Engineer: What surface does the antibody Fv cover on this LysR substrate-binding domain-containing protein from Acidaminococcus?

Target: MDRPIPQTGEFWLLKNQHLAKIVACPVEMVQNGTLCCVYMDYNNPNRLMADELEAFMESAHRLYES

Starting design: VH: EVQLVQSGAEVKKPGASVKVSCKASGYTSEAQIIHWVRQAPGQGLEWIGGIITVWDTTKYRRKFQGRVTMTADTSTSTVYMELSSLRSEDTAVYYCTRLRISDGDLYIAYWGQGTLVTVSS VL: DVQVTQSPSSLSASVGDRVTITCRSSQSSLSEYINKFLSWYLHKPGKAPQLLIYGASNRASGVPDRFSGSGSGTDFTLTISSLQPEDFATYYCLQAGVTRSTFGQGTKVEIK

The predicted pose of the binder on its target:
Amino acid sequence: MDRPIPQTGEFWLLKNQHLAKIVACPVEMVQNGTLCCVYMDYNNPNRLMADELEAFMESAHRLYES
Amino acid sequence: EVQLVQSGAEVKKPGASVKVSCKASGYTSEAQIIHWVRQAPGQGLEWIGGIITVWDTTKYRRKFQGRVTMTADTSTSTVYMELSSLRSEDTAVYYCTRLRISDGDLYIAYWGQGTLVTVSS
Amino acid sequence: DVQVTQSPSSLSASVGDRVTITCRSSQSSLSEYINKFLSWYLHKPGKAPQLLIYGASNRASGVPDRFSGSGSGTDFTLTISSLQPEDFATYYCLQAGVTRSTFGQGTKVEIK
Repeated sequence: MDRPIPQTGEFWLLKNQHLAKIVACPVEMVQNGTLCCVYMDYNNPNRLMADELEAFMESAHRLYES
Repeated sequence: EVQLVQSGAEVKKPGASVKVSCKASGYTSEAQIIHWVRQAPGQGLEWIGGIITVWDTTKYRRKFQGRVTMTADTSTSTVYMELSSLRSEDTAVYYCTRLRISDGDLYIAYWGQGTLVTVSS
Repeated sequence: DVQVTQSPSSLSASVGDRVTITCRSSQSSLSEYINKFLSWYLHKPGKAPQLLIYGASNRASGVPDRFSGSGSGTDFTLTISSLQPEDFATYYCLQAGVTRSTFGQGTKVEIK
């Protein structure tokens, strides 16, 4: 993957237009080795979400602090 | 330091359209969160809508849906708001704003100088 | 849709008075995080609004320490500990969102 992967603490806009904070990336699924991105969705903050890394990067946008 | 410079005041007739520009200082290829806010005489601040640049994601307040369009030109670091079918109650000062995200805190960090739009017959 | 209710709509005060303005969000289901999106602005005629407080309680750079913000859940307060002549203005709370933002109705602070 040529683009920088999500980093812990970054803010991303999800496909559903919710704000998310990256909790951990990459995270390897023990069962099958799939690399995932774990994040908290501010519209549903009571549980963490995980998406497959490549799919996440295709459907979400990094937001920069500047 | 970020500066937002808006186009000059406009006088329009009812039924016309107005397009206000907002140029950010410095070039960036990064997505920016730009919200437009207005204040009519004797009224409070009112959010009109927003655009996330680069991605061109837009959302508009329901009462403006169908009359407002926000666009961005990343090559010139400029965002536009166009409001159509103008009415006298659209007379207001229009502000572009840029939001900042800092450690999860989200707020309007920068305000343009404002653009007075006057709608009169 | 998120509603943000600000109180009072106006008040009269003298220089030196303690002033308290409140702001309440209708979005109780996300109350743990509303504070991160809650900010306060000062607005005078002919000028752009000025950021005072962000993240419910953090003073912006250059803002005097007589301004303070507090609150959690859905209820938030801006306090001016000793009102100065330059503080007569209209104050707004904002619940910001990436794609939407909601202002309170405003509080006009007038000289008594």

Analyst: It covers a largely hydrophobic patch of strands, including Phe11, Leu13, Gln17, Leu19 and Met40, plus loops around Tyr42 and from His61 to Ser66. Binder residues are marked heavy or light, the rest are the target's, and numbering is sequential along each chain. All structures and effects on binding here are computed predictions, not laboratory measurements.

Engineer: What does heavy Trp55Ile, in CDR-H2, do?

Analyst: It ranks about the same, so the starting design remains the current lead. Isoleucine still rests against His61 but gives up the indole's hydrogen bond to it and the contact with Leu13, suggesting the large ring is dispensable.

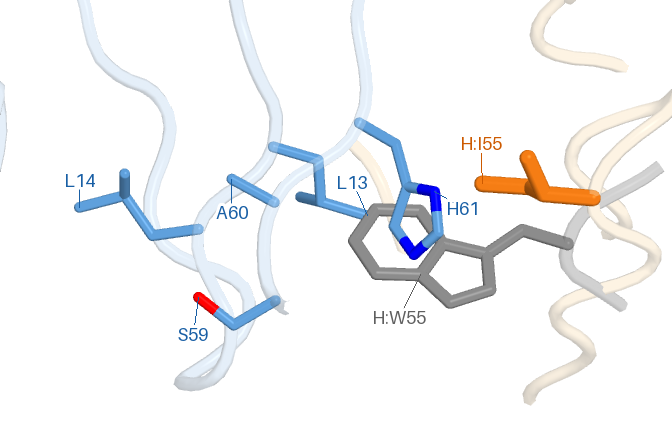
Heavy Trp55Ile is shown with the old side chain gray, the new one orange, and target residues including Leu13 and His61 blue. Here and below, any dashes link polar atoms that lie close in one sampled model; some don't hold up in repeat predictions, and the text doesn't count them.

Engineer: And light Tyr33Asn, in CDR-L1?

Analyst: No real change is predicted, and it is not kept. Asparagine loses Met40, retains Tyr42 and Pro45, and hydrogen-bonds to the Tyr42 backbone, perhaps an even trade.

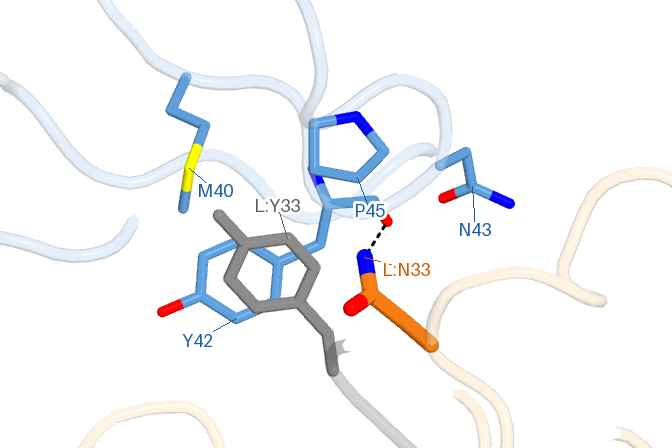
Light Tyr33Asn appears beside target Met40, Tyr42 and Pro45.

Engineer: What about light Tyr33Trp?

Analyst: That also ties with the current lead, which stays. The bigger ring meets Tyr42 and Pro45 but loses Met40, so extra bulk seems to buy nothing.

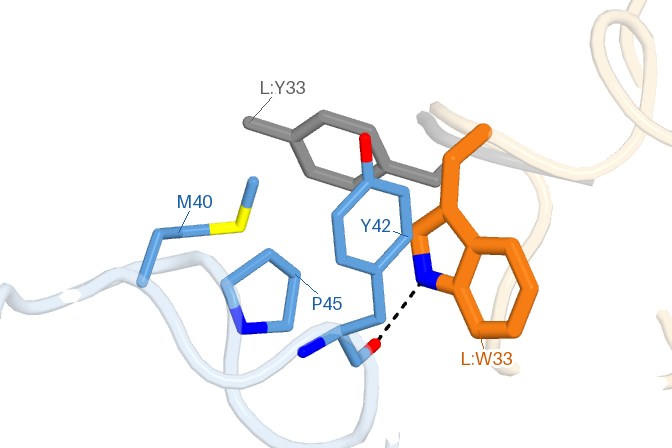
Light Tyr33Trp is drawn with target Met40, Tyr42 and Pro45.

Engineer: How do heavy Trp55Arg, Lys59Ile and Ile101Leu fare together?

Analyst: They leave the ranking about level and are set aside. In CDR-H2, arginine keeps only the packing against His61, while isoleucine settles onto Gln17, which lysine merely grazes. In CDR-H3, leucine adds Leu19 to Phe11 and Leu63. Gains and losses may cancel.

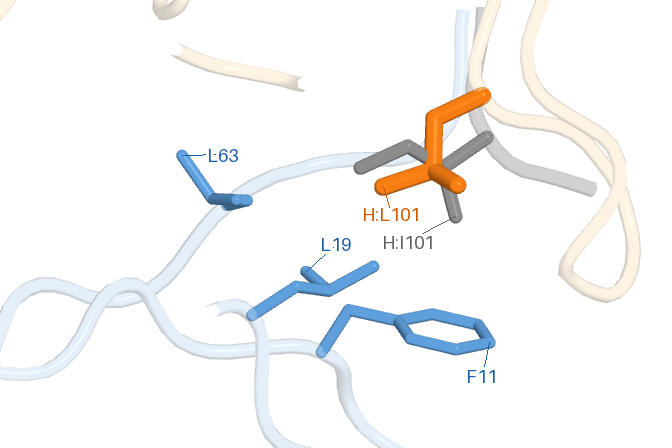
Heavy Ile101Leu is shown among target Phe11, Leu19 and Leu63.

Engineer: What of heavy Ile33Leu with light Tyr33Phe and Lys36Asn?

Analyst: The set is expected neither to help nor to hurt, and is dropped. The CDR-H1 leucine sits more firmly on Leu63, phenylalanine preserves tyrosine's partners, and light position 36 has no stable contact either way. The pose also shifts, which blurs individual effects.

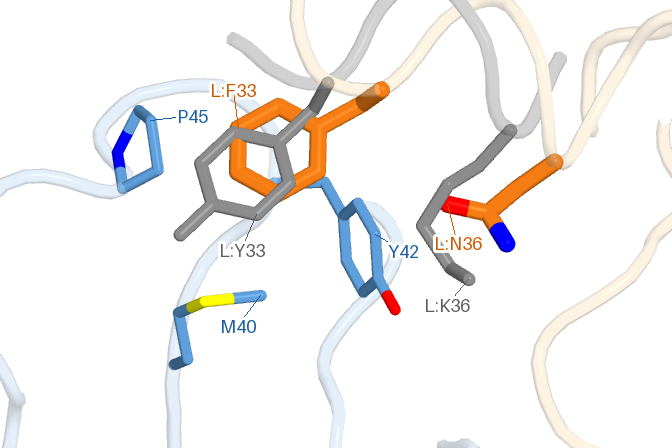
Light Tyr33Phe and Lys36Asn appear with target Met40, Tyr42 and Pro45.

Engineer: And heavy Asp103Gly with light Asn35Lys?

Analyst: This pair ranks worse, so the starting design stays. Beforehand, the CDR-H3 aspartate only brushes Glu65 and the CDR-L1 asparagine has no steady partner. The variant cannot be placed reliably on the target, so contacts do not explain the decline.

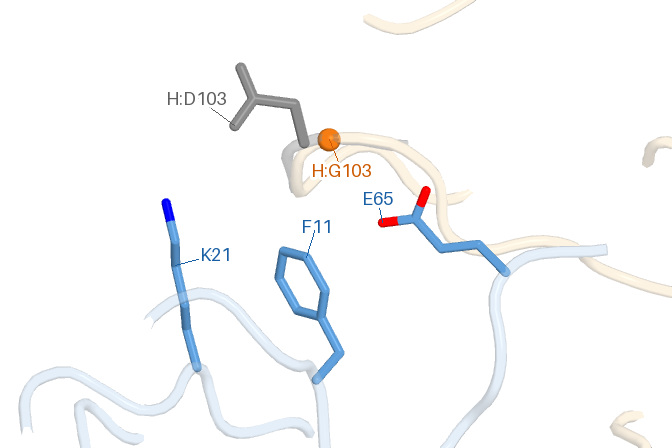
Heavy Asp103Gly is drawn with target Phe11, Lys21 and Glu65.

Engineer: What does heavy Ile101Leu do alone?

Analyst: It is predicted to boost binding and becomes the current lead. Leucine keeps Phe11 and Leu63 and reaches Leu19; branching farther from the backbone probably suits this hydrophobic cluster. Next door, heavy Arg100 gains a hydrogen bond to the Ser66 backbone, although heavy Thr57 loses its packing against Gln17.

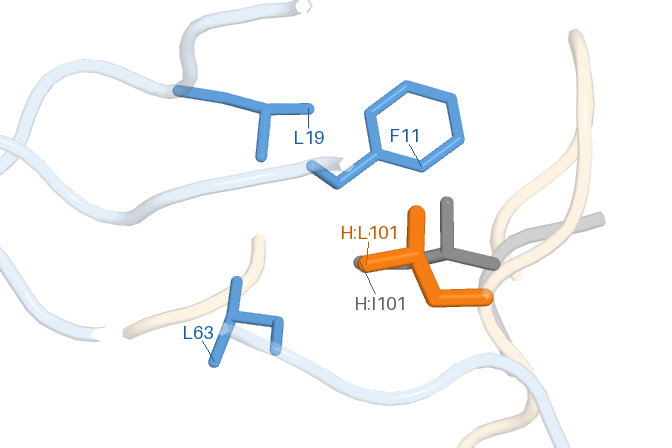
Heavy Ile101Leu appears beside target Phe11, Leu19 and Leu63.

Engineer: From there, what about heavy Trp55Ile and Ser102Arg with light Leu30Met?

Analyst: The result is superior by the score, and all three carry forward. In CDR-L1, methionine lies against Tyr42 and Asn43, whereas leucine has no stable contact. Isoleucine retains His61, and arginine only skims Glu65 and Ser66. Methionine's longer reach is a plausible cause, though not isolated. There are apparent costs too: heavy Arg98 loses a hydrogen bond to Ser66, and heavy Asp103 now sits near the similarly negative Glu65.

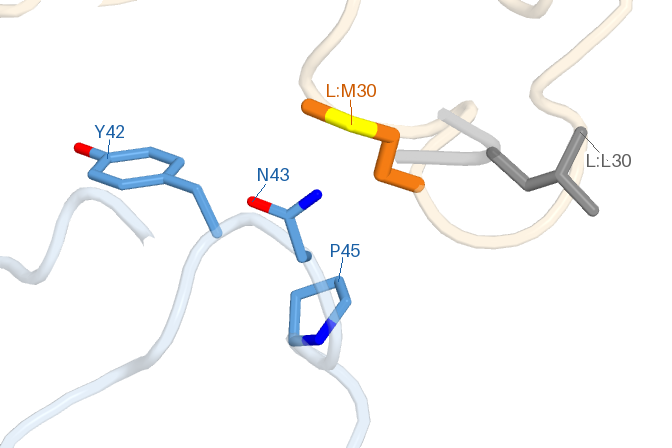
Light Leu30Met is shown with target Tyr42, Asn43 and Pro45.

Engineer: How does the round with heavy Arg100Ser and light Ser29Tyr and Val98Phe go?

Analyst: It ranks far worse and is discarded. In the current lead, light Val98 in CDR-L3 nestles among Leu13, Leu19 and Leu63, while the other two positions hardly reach the target. Phenylalanine may overcrowd that space, but there is no trustworthy pose to confirm it.

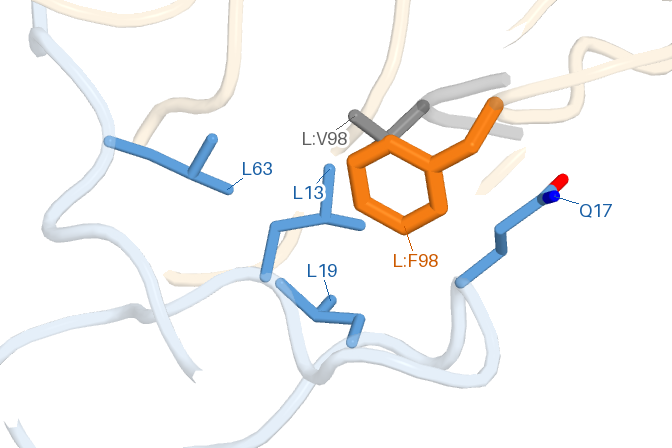
Light Val98Phe is drawn among target Leu13, Gln17, Leu19 and Leu63.

Engineer: And heavy Asp103Gly with light Thr99Val?

Analyst: These are expected to help, and both join the current lead. Glycine keeps the backbone hydrogen bond to Glu65 while removing the like charge. Valine, in CDR-L3, swaps threonine's hydroxyl for a methyl and adds Leu13 to its Gln17 contact. Either could matter. The glycine's earlier setback involves a different partner substitution and precedes the close approach of those charges.

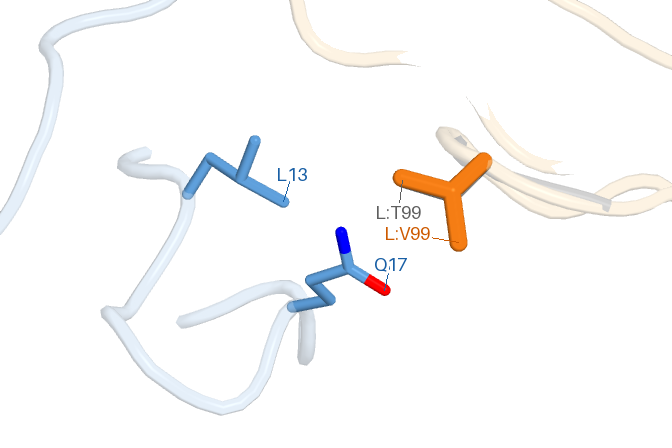
Light Thr99Val appears beside target Leu13 and Gln17.

Engineer: What happens with heavy Glu30Val and Leu101Gly plus light Val99Asn?

Analyst: They are predicted to diminish binding sharply, and none is kept. In the current lead, the CDR-H1 glutamate leans on Tyr64, the leucine touches Phe11 and shares a backbone hydrogen bond with Ser66, and the valine covers Leu13 and Gln17. No dependable pose emerges afterward, possibly because two hydrophobic side chains disappear at once.

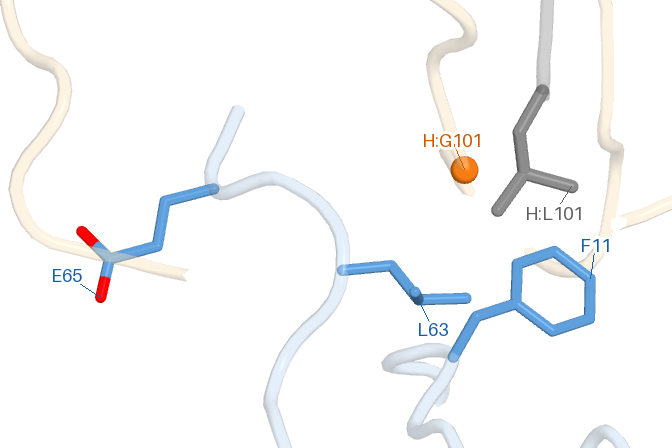
Heavy Leu101Gly is shown with target Phe11, Leu63 and Glu65.

Engineer: What about heavy Glu30Leu with light Tyr33Ser and Phe37Leu?

Analyst: That design is far inferior by the score, so the current lead stands. Heavy position 30 lets go of Tyr64, light 33 loses Pro45, and light 37 loses Leu19. Both light residues still touch Tyr42, but smaller side chains probably cover this area less well than the rings. The blame cannot be divided.

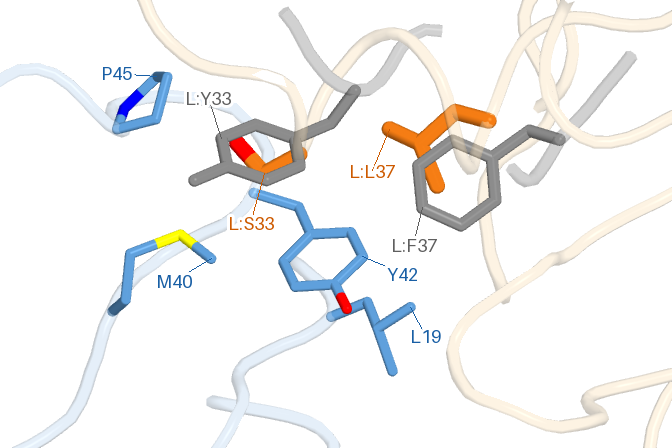
Light Tyr33Ser and Phe37Leu appear with target Leu19, Met40, Tyr42 and Pro45.

Engineer: And heavy Gly104Asn with light Val99Thr?

Analyst: The pair is expected to hurt considerably and is not adopted. Where the CDR-H3 glycine grazes Phe11 and Glu65, asparagine hydrogen-bonds to Lys21 and Tyr42. However, threonine loses Leu13, and light Val98 loses Leu13 and Leu63. The new polar bonds apparently fail to repay the lost hydrophobic packing.

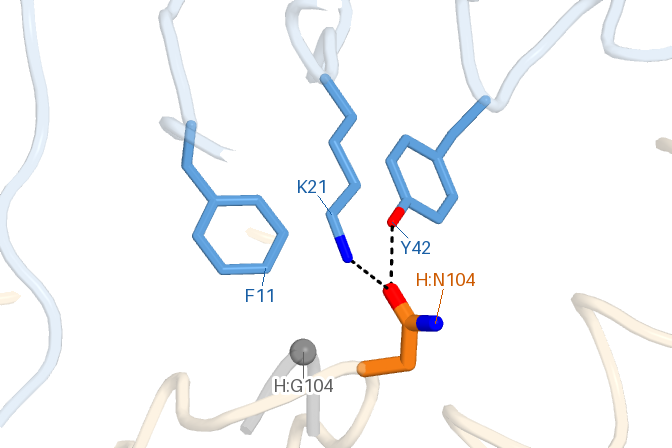
Heavy Gly104Asn is drawn with target Phe11, Lys21 and Tyr42.

Engineer: How do heavy Glu30Thr and Gly104Ser compare?

Analyst: They rank worse, leaving the current lead unchanged. Threonine holds on to Tyr64, serine presses closer to Phe11, and heavy Leu101 picks up Leu19, so the contacts offer no explanation. Perhaps the loop needs glycine's backbone freedom.

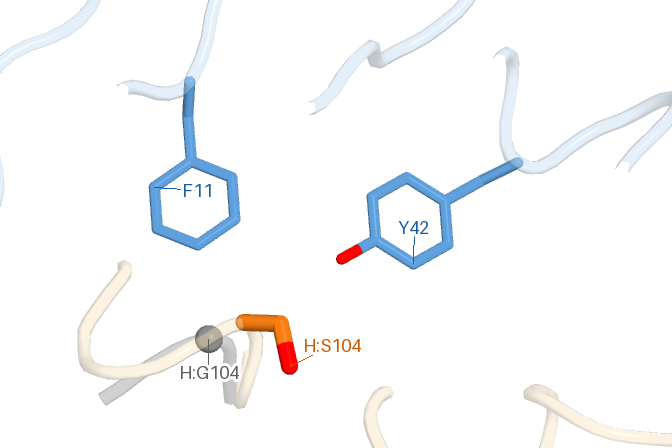
Heavy Gly104Ser appears beside target Phe11 and Tyr42.

Engineer: What of heavy Thr57Ile and Leu101Ile with light Tyr33Asn?

Analyst: Together they are predicted to diminish binding greatly, and are dropped. Heavy position 57 stays peripheral. Heavy Ile101 touches Leu63 and Glu65 as well as Phe11 but loses the backbone bond to Ser66, perhaps because its branching constrains the loop. Asparagine again trades Met40 for a bond to the Tyr42 backbone. The earlier single substitutions point toward heavy 101, though on a different background.

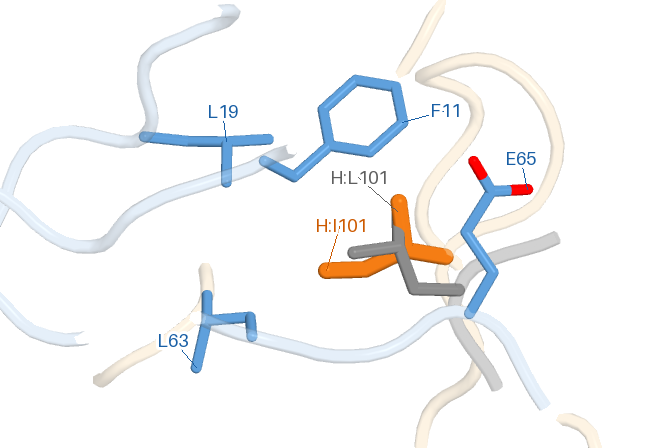
Heavy Leu101Ile is shown among target Phe11, Leu19, Leu63 and Glu65.

Engineer: Which design is best overall?

Analyst: The one carrying heavy Trp55Ile, Ile101Leu, Ser102Arg and Asp103Gly with light Leu30Met and Thr99Val. It ranks far better than the start, and its interface is predicted with confidence.

Final design: VH: EVQLVQSGAEVKKPGASVKVSCKASGYTSEAQIIHWVRQAPGQGLEWIGGIITVIDTTKYRRKFQGRVTMTADTSTSTVYMELSSLRSEDTAVYYCTRLRLRGGDLYIAYWGQGTLVTVSS VL: DVQVTQSPSSLSASVGDRVTITCRSSQSSMSEYINKFLSWYLHKPGKAPQLLIYGASNRASGVPDRFSGSGSGTDFTLTISSLQPEDFATYYCLQAGVVRSTFGQGTKVEIK

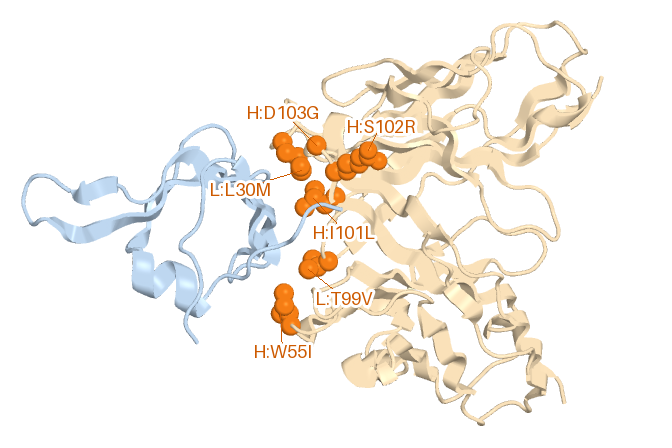
The final complex shows the target in pale blue, the binder in pale orange, and side chains that differ from the start as orange spheres.

Engineer: So what does this target want from a binder?

Analyst: The predictions favor moderately sized hydrophobic side chains over the strands: leucine at heavy 101 against Phe11, the only gain shown in isolation, and valines at light 98 and 99 around Leu13. Near Tyr42 they favor light Met30 and Phe37, while light 33 accepts tyrosine, tryptophan or asparagine in the starting design. Heavy Glu30 covers Tyr64, heavy 55 meets His61 without needing a ring, and the CDR-H3 backbone bonds to Glu65 and Ser66.

On the evidence of combined substitutions, they disfavor negative charge beside Glu65, bulk at light 98, replacing heavy Gly104, shrinking both light-chain rings at 33 and 37, and trading hydrophobic cover on the strands for polar groups.